The target was a MerR family transcriptional regulator from Alphaproteobacteria.

Target sequence: MRIGELARETGISISRIRFYEARELLPQAPRTANGYRSYGAEAANALRFVDRAQRLGFSLAEIKGAIPAPNGSTPSLSAIVAALRQKDEEIDRLIQDATAKKQAIAALLEELRCAT

Starting nanobody, numbered sequentially along the chain: QVQLVESGGGLVQAGGSLRLSCAASERTFSIRAYGWFRQAPGKEREFVAAISVSDGYTDYADSVKGRFTISRDNNKNTISLQMNSLKPEDTAVYYCAAQLREYDFSDESNYDHWGQGTQVTVSS

Here is the predicted structure of the unmutated complex.
Amino acid sequence: MRIGELARETGISISRIRFYEARELLPQAPRTANGYRSYGAEAANALRFVDRAQRLGFSLAEIKGAIPAPNGSTPSLSAIVAALRQKDEEIDRLIQDATAKKQAIAALLEELRCAT
Amino acid sequence: QVQLVESGGGLVQAGGSLRLSCAASERTFSIRAYGWFRQAPGKEREFVAAISVSDGYTDYADSVKGRFTISRDNNKNTISLQMNSLKPEDTAVYYCAAQLREYDFSDESNYDHWGQGTQVTVSS
Repeated sequence: MRIGELARETGISISRIRFYEARELLPQAPRTANGYRSYGAEAANALRFVDRAQRLGFSLAEIKGAIPAPNGSTPSLSAIVAALRQKDEEIDRLIQDATAKKQAIAALLEELRCAT
Repeated sequence: QVQLVESGGGLVQAGGSLRLSCAASERTFSIRAYGWFRQAPGKEREFVAAISVSDGYTDYADSVKGRFTISRDNNKNTISLQMNSLKPEDTAVYYCAAQLREYDFSDESNYDHWGQGTQVTVSS
């Protein structure tokens, strides 16, 4: 498919697709006889993977580490599950920290109320 | 939330240099990229430069390539824009901006937080 069709299929703008190509986050797309790039289902899947991983809080560097090197290596399902579990724990720590801050603010507000 | 504060603007002669700084009020692990935009009077705001927090990948508008350098100081949550060989057409208010998810740098709709701006004036 052409880049315009890829953008419509994924909901990702052409400029963002080109940004990901420049960052080496997409499989290489061969050129047709007419000179434009031909994208396959693997490009659409890579775009959806990157978009989903970013919404879960993964950086592009973390995502790039999970994408196959030029020699074709692919992360295993167990590696993907391990990365998701680690991110889940990171988010749990953020929630715990935010909860502790809310509790400290509540305690200070009560202290100030009682001081009057 | 995240507050961005620009500094280093001012008046400079054509051919001179300035260094802009942008300080973030919160730790950088929530910010994925920083960008600089500028707006001249009566014109639309335009992309200048951006840098990825995670791997240092940079991009520049064609009009500033080779003259401007964006950098990040990891120890201070500070982004800098070194501006060399300044021209009168570089006169603008310069804005620092931050992405919480890293998307294409030139689209200002991809930036979640913006500074107040700092004036740069380049005289002939």

All structures and binding outcomes here were predicted; none was measured.

## Mutant 1: E102M

The binder's E102, in CDR3, formed a salt bridge with target R23, lay against F19 and L60, and hydrogen-bonded through its backbone to Q54. With E102M, the binder was expected to bind far less tightly than the starting design. No reliable bound structure emerged, but methionine could not have kept the salt bridge, one possible cost.

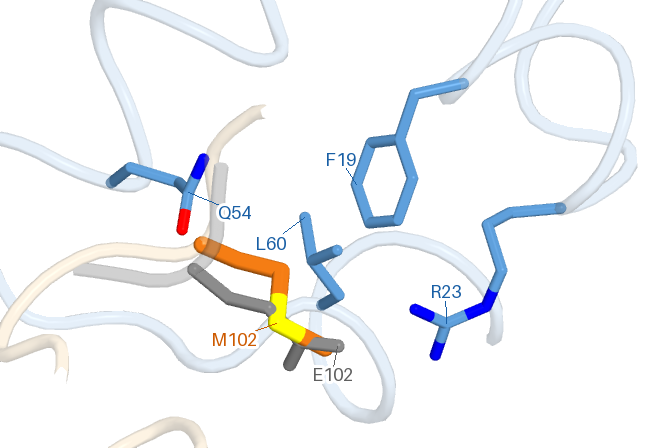
E102M overlaid on the earlier pose, with the old side chain gray, the new one orange, and target F19, R23, Q54 and L60 blue. Only one of the repeated predictions is pictured each time, with dashes for its possible hydrogen bonds; the description keeps to bonds found in a majority of the models.

## Mutant 2: R32T/D104Q

In CDR1, R32 hydrogen-bonded to the target's G57 backbone and touched S59, near the like-charged K87. In CDR3, D104 hydrogen-bonded to target S15 and touched F19. R32T/D104Q was predicted to render the binder far less potent at binding than the running best, still the starting design. The complex could not be modelled confidently, and neither substitution could be blamed alone.

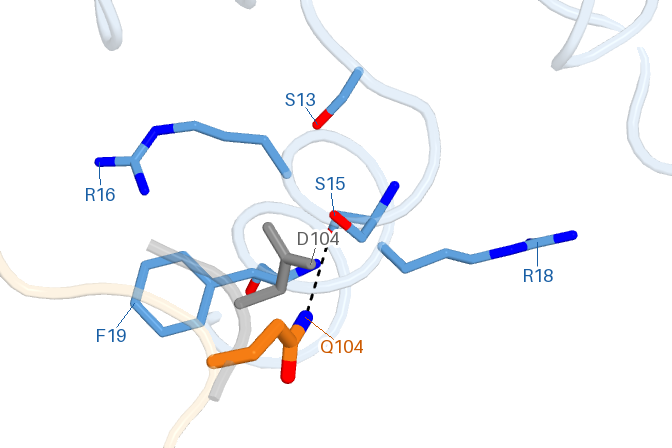
D104Q beside target S15, R16 and F19.

## Mutant 3: S54G/D104E

S54, in CDR2, only grazed target S59 and A61, while D104 sat against S15 and F19. Our model suggested that S54G/D104E enhanced recognition of the target, and this mutant became the running best. G54 made no persistent contact. E104 kept the aspartate's contacts and also lay against target R16, forming a salt bridge. Glutamate's extra methylene plausibly supplied the reach, although the glycine may also have contributed.

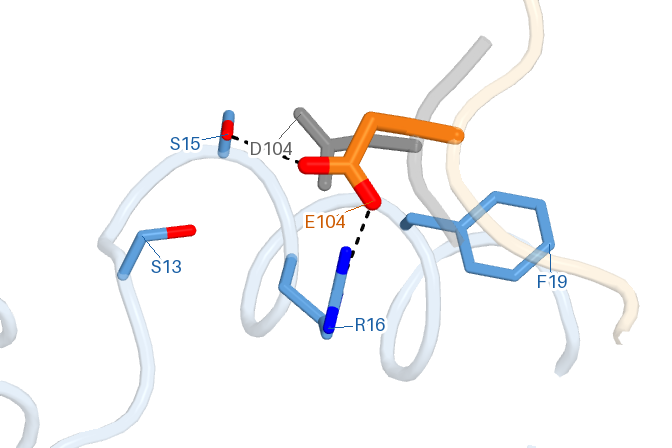
D104E with target S13, S15, R16 and F19.

## Mutant 4: Y103H

The binder's Y103, in CDR3, rested against target R16. With Y103H, binding was expected to be much weaker than for the running best. H103 still touched R16 and gained a hydrogen bond to target S15, while the binder's E102 backbone bonded to R16. However, binder E104 lost its hydrogen bond to S15 and its packing against S15 and R16. Histidine seemed to take over its neighbour's partner at a net cost.

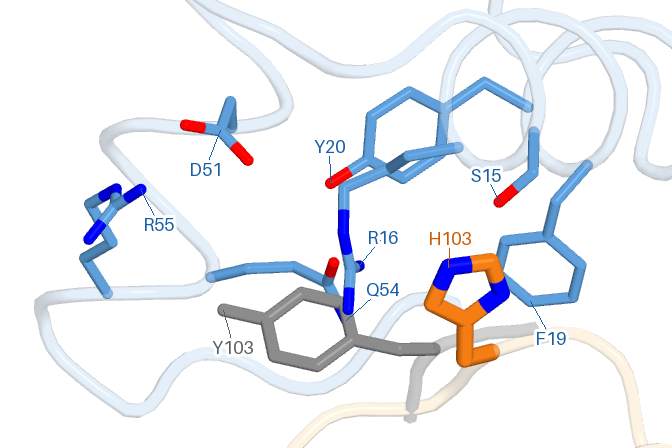
Y103H among target S15, R16, Y20 and Q54.

## Mutant 5: E102I

In the running best, E102 paired with target R23, touched L60 and bonded through its backbone to Q54. E102I was predicted to make the nanobody a far less potent binder. Its placement on the target was uncertain. Isoleucine, like methionine, removed the carboxylate, suggesting that hydrophobic bulk could not replace this polar group.

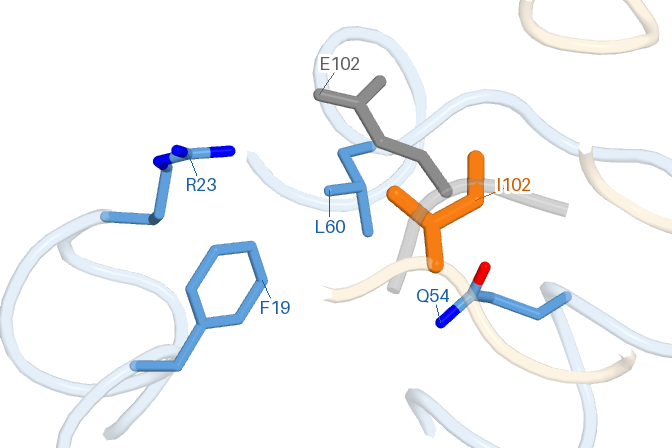
E102I near target F19, R23, Q54 and L60.

## Mutant 6: R32S/S52D/D55E/E104V

Binder R32 contacted target G57 and S59, and E104 engaged S15, R16 and F19. In CDR2, S52 brushed target R23, with which D55 formed a salt bridge. Our model suggested that R32S/S52D/D55E/E104V severely hindered recognition. It gave no dependable geometry. Valine could not have made E104's polar bonds, but any of the substitutions might have contributed.

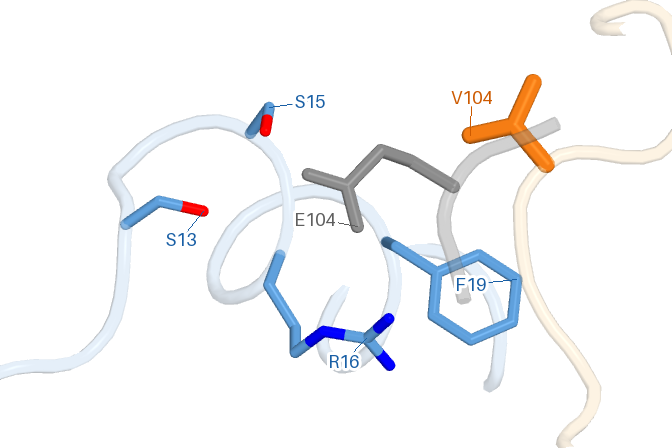
E104V beside target S13, S15, R16 and F19.

## Mutant 7: R32T/E102F/Y103E/N110E

This mutant altered R32, beside target G57 and S59, and E102, beside R23, Q54 and L60. It also replaced Y103, which leaned on target R16, and CDR3's N110, which hydrogen-bonded to it. With R32T/E102F/Y103E/N110E, the binder was expected to bind far less tightly. No convincing complex was obtained. The result fitted the earlier replacements of E102 without isolating that cause.

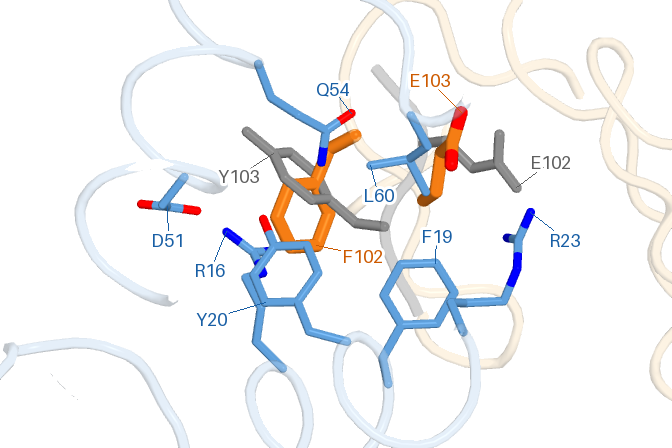
E102F/Y103E overlaid on the earlier pose, near target R16, F19, R23 and Q54.

## Mutant 8: R32K/D55M/Y103S/E104M

The binder's D55 and E104 formed salt bridges with target R23 and R16, respectively; Y103 also touched R16, and R32 bonded to the G57 backbone. R32K/D55M/Y103S/E104M was predicted to leave the binder much less potent at binding than the running best. New contacts could not be assigned reliably. Removing acids that faced arginines was a plausible, unproven cause.

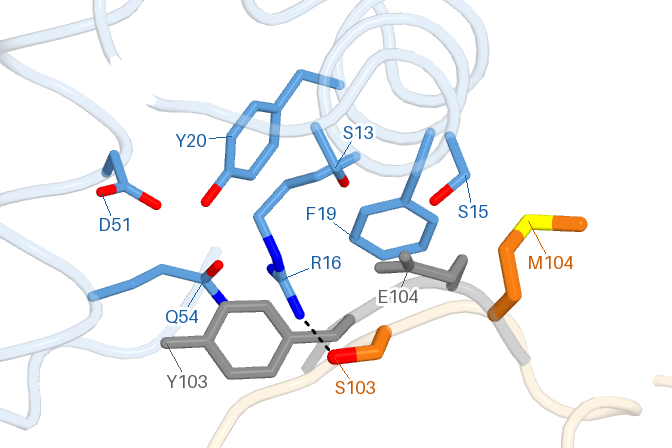
Y103S/E104M with target S15, R16, F19 and Q54.

## Mutant 9: R32P/Y57F/Y103W/E104P

Y57, in CDR2, lay against target R23. R32 met target G57 and S59, Y103 met R16, and E104 met S15, R16 and F19. Our model suggested that R32P/Y57F/Y103W/E104P strongly hindered recognition.

F57 touched target A22 and R23, W103 stayed against R16, and binder S52 gained a hydrogen bond to R23. However, P32 had no lasting contact, P104 kept only packing against R16 and F19, and binder N110 lost its bond to R16. Lost polar bonds probably outweighed the gains, and the prolines may have strained the loops.

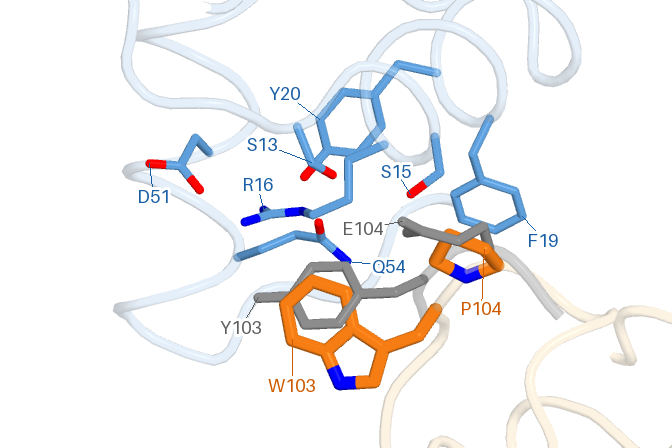
Y103W/E104P among target S15, R16, F19 and Y20.

## Mutant 10: F105Y

F105, in CDR3, rested against target F19. With F105Y, the binder was expected to bind more tightly, and the substitution joined S54G/D104E in the running best. Y105 preserved the contact with F19 and added a hydrogen bond to target R23. Tyrosine apparently suited a spot where an aromatic surface adjoined an arginine, offering a ring to one and a hydroxyl to the other.

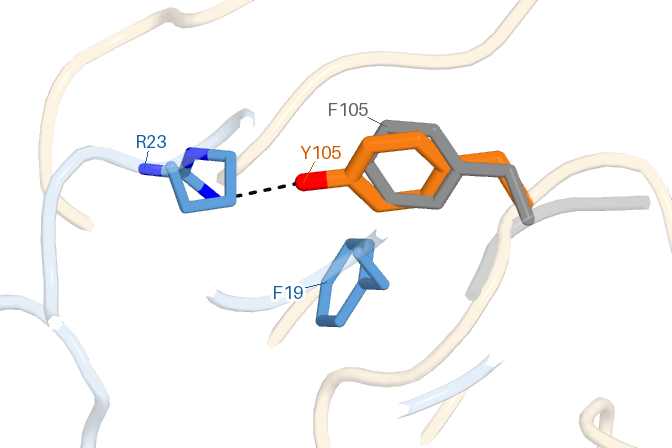
F105Y beside target F19 and R23.

## Mutant 11: R32L/S52D/R101I/Y103R

R32 bonded to the target's G57 backbone near the positive K87, and S52 only skimmed R23. In CDR3, R101 touched target R55 and Y103 touched R16. R32L/S52D/R101I/Y103R was predicted to render the binder more potent at binding, and all four substitutions were carried forward.

L32 lay against target S59, D52 formed a salt bridge with R23, and I101 touched Q54. R103 hydrogen-bonded to Q54 and rested on R16 despite their like charges. Binder E102 gained contact with S59 and a hydrogen bond to the L60 backbone, but lost its salt bridge with R23, as E104 did with R16. The new bonds and reduced repulsion near K87 may have outweighed these losses, though no substitution could be credited individually.

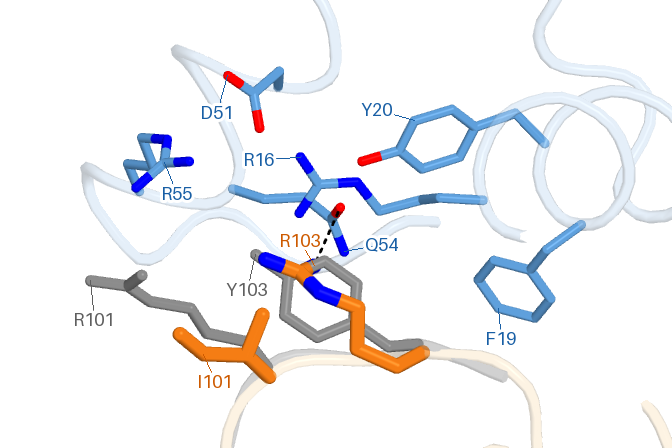
R101I/Y103R near target R16, D51, Q54 and R55.

## Mutant 12: L32Q/Y105F

L32 touched target S59, while Y105 contacted F19 and hydrogen-bonded to R23. Our model suggested that L32Q/Y105F hindered recognition relative to the new running best. Q32 still touched S59, but F105 merely grazed R23 and no longer sat against F19. This agreed with the earlier benefit of the tyrosine hydroxyl, although glutamine may have shared responsibility.

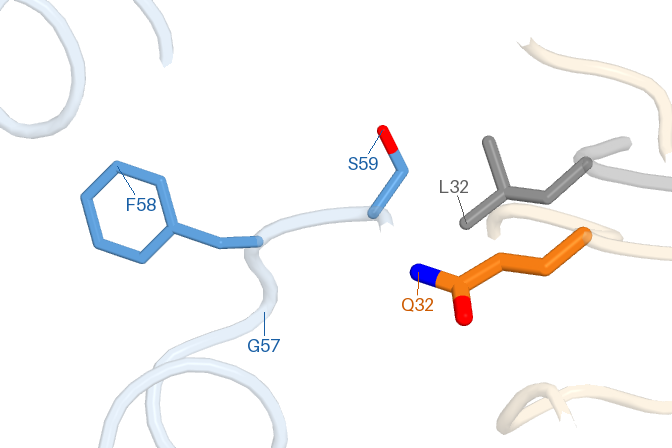
L32Q beside target G57, F58 and S59.

## Mutant 13: D55N

Binder D55, like D52, formed a salt bridge with target R23. With D55N, the binder was expected to bind far less tightly. The mutant could not be positioned with confidence. Because asparagine has nearly aspartate's shape without its charge, the charge probably mattered, even with D52 present.

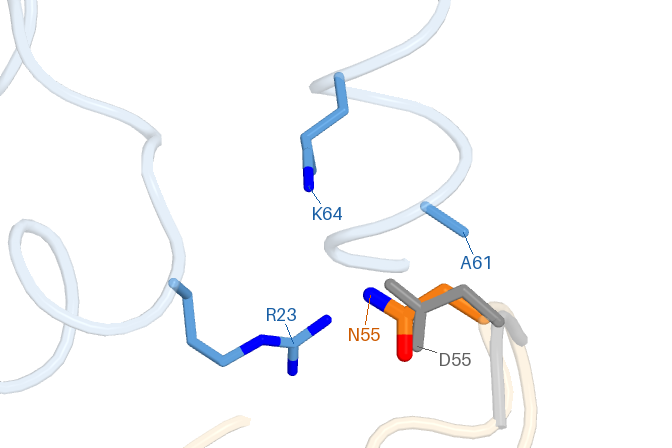
D55N overlaid on the earlier pose, with target R23, A61 and K64.

## Mutant 14: L32F/G54H/R103T/Y105K

L32 touched target S59, G54 brushed A61, R103 contacted R16 and Q54, and Y105 spanned F19 and R23. L32F/G54H/R103T/Y105K was predicted to make the nanobody a much less potent binder than the running best. Its bound arrangement remained unresolved. Trading an aromatic ring for a positive charge near R23 was one possible cause, and crowding at binder positions 32 and 54 another.

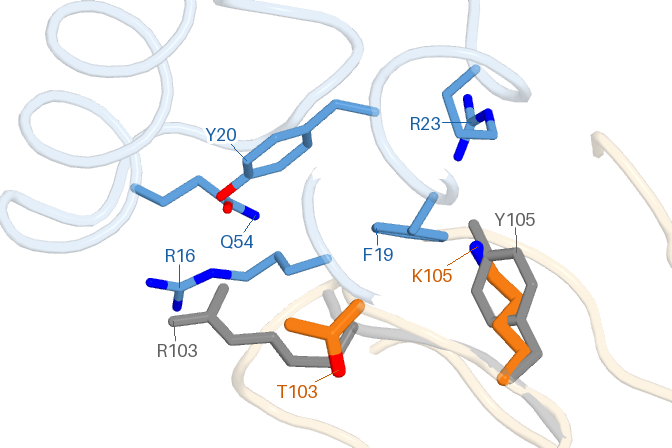
R103T/Y105K overlaid on the earlier pose, near target R16, F19, R23 and Q54.

## Mutant 15: Y57F

The binder's Y57 leaned against target R23. Our model suggested that Y57F did not appreciably affect recognition, and the running best kept its tyrosine. F57 made the same contact, so the ring appeared sufficient. Unlike at position 105, the hydroxyl had no modelled hydrogen bond with the target to lose.

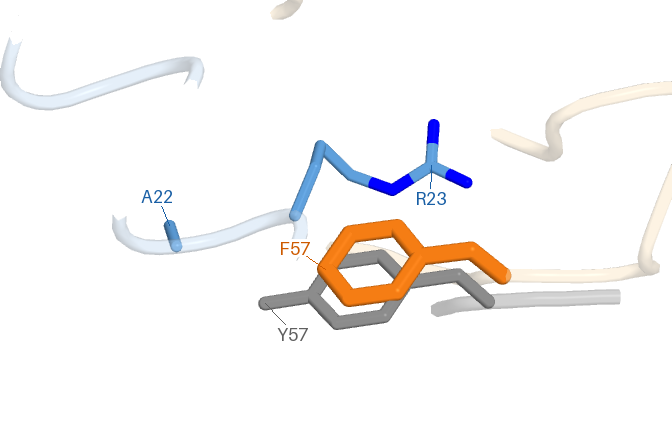
Y57F beside target A22 and R23.

## Mutant 16: E102I

E102 now lacked its salt bridge, but touched target S59 and L60 and hydrogen-bonded to Q54 and the L60 backbone. With E102I in this setting, the binder was again expected to bind far less tightly. No trustworthy structure resulted. Glutamate's value therefore seemed to extend beyond pairing with R23, perhaps to accepting a hydrogen bond from the target backbone, which an isoleucine side chain cannot do.

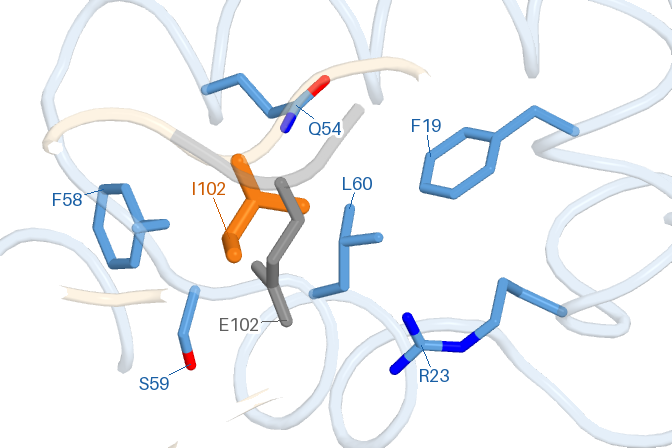
E102I among target R23, Q54, S59 and L60.

## The final design and the target's preferences

The best design overall was mutant 11, carrying R32L/S52D/S54G/R101I/Y103R/D104E/F105Y. It was predicted to bind far better than the start, with moderate confidence in the modelled interface.

Final sequence: QVQLVESGGGLVQAGGSLRLSCAASERTFSILAYGWFRQAPGKEREFVAAIDVGDGYTDYADSVKGRFTISRDNNKNTISLQMNSLKPEDTAVYYCAAQLIEREYSDESNYDHWGQGTQVTVSS

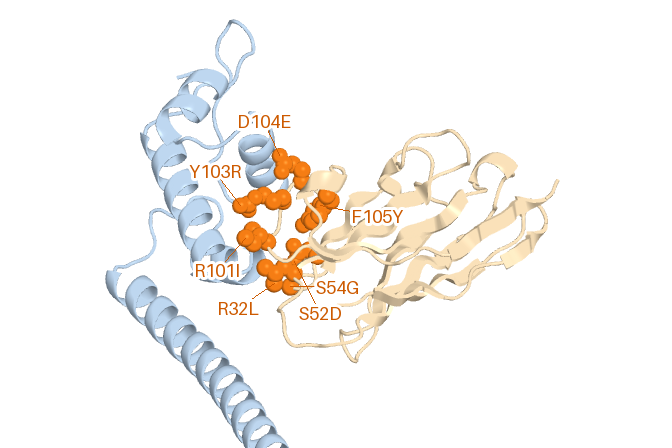
The final complex, with the target pale blue, the binder pale orange and side chains that differ from the start as orange spheres.

The predictions favored acidic and aromatic side chains around target R23: aspartate at binder position 55, either tyrosine or phenylalanine at 57, and tyrosine at 105, which also reached target F19. They favored glutamate at 102, against target Q54, S59 and L60, and at 104, against S15, R16 and F19. E104 arrived with G54, however, and L32, D52, I101 and R103 were supported only as a group.

The clearest changes to avoid, by these predictions, were hydrophobic replacements for E102, neutralizing D55, and histidine at 103. Uncharged residues at 104 also fared poorly, though always alongside other substitutions.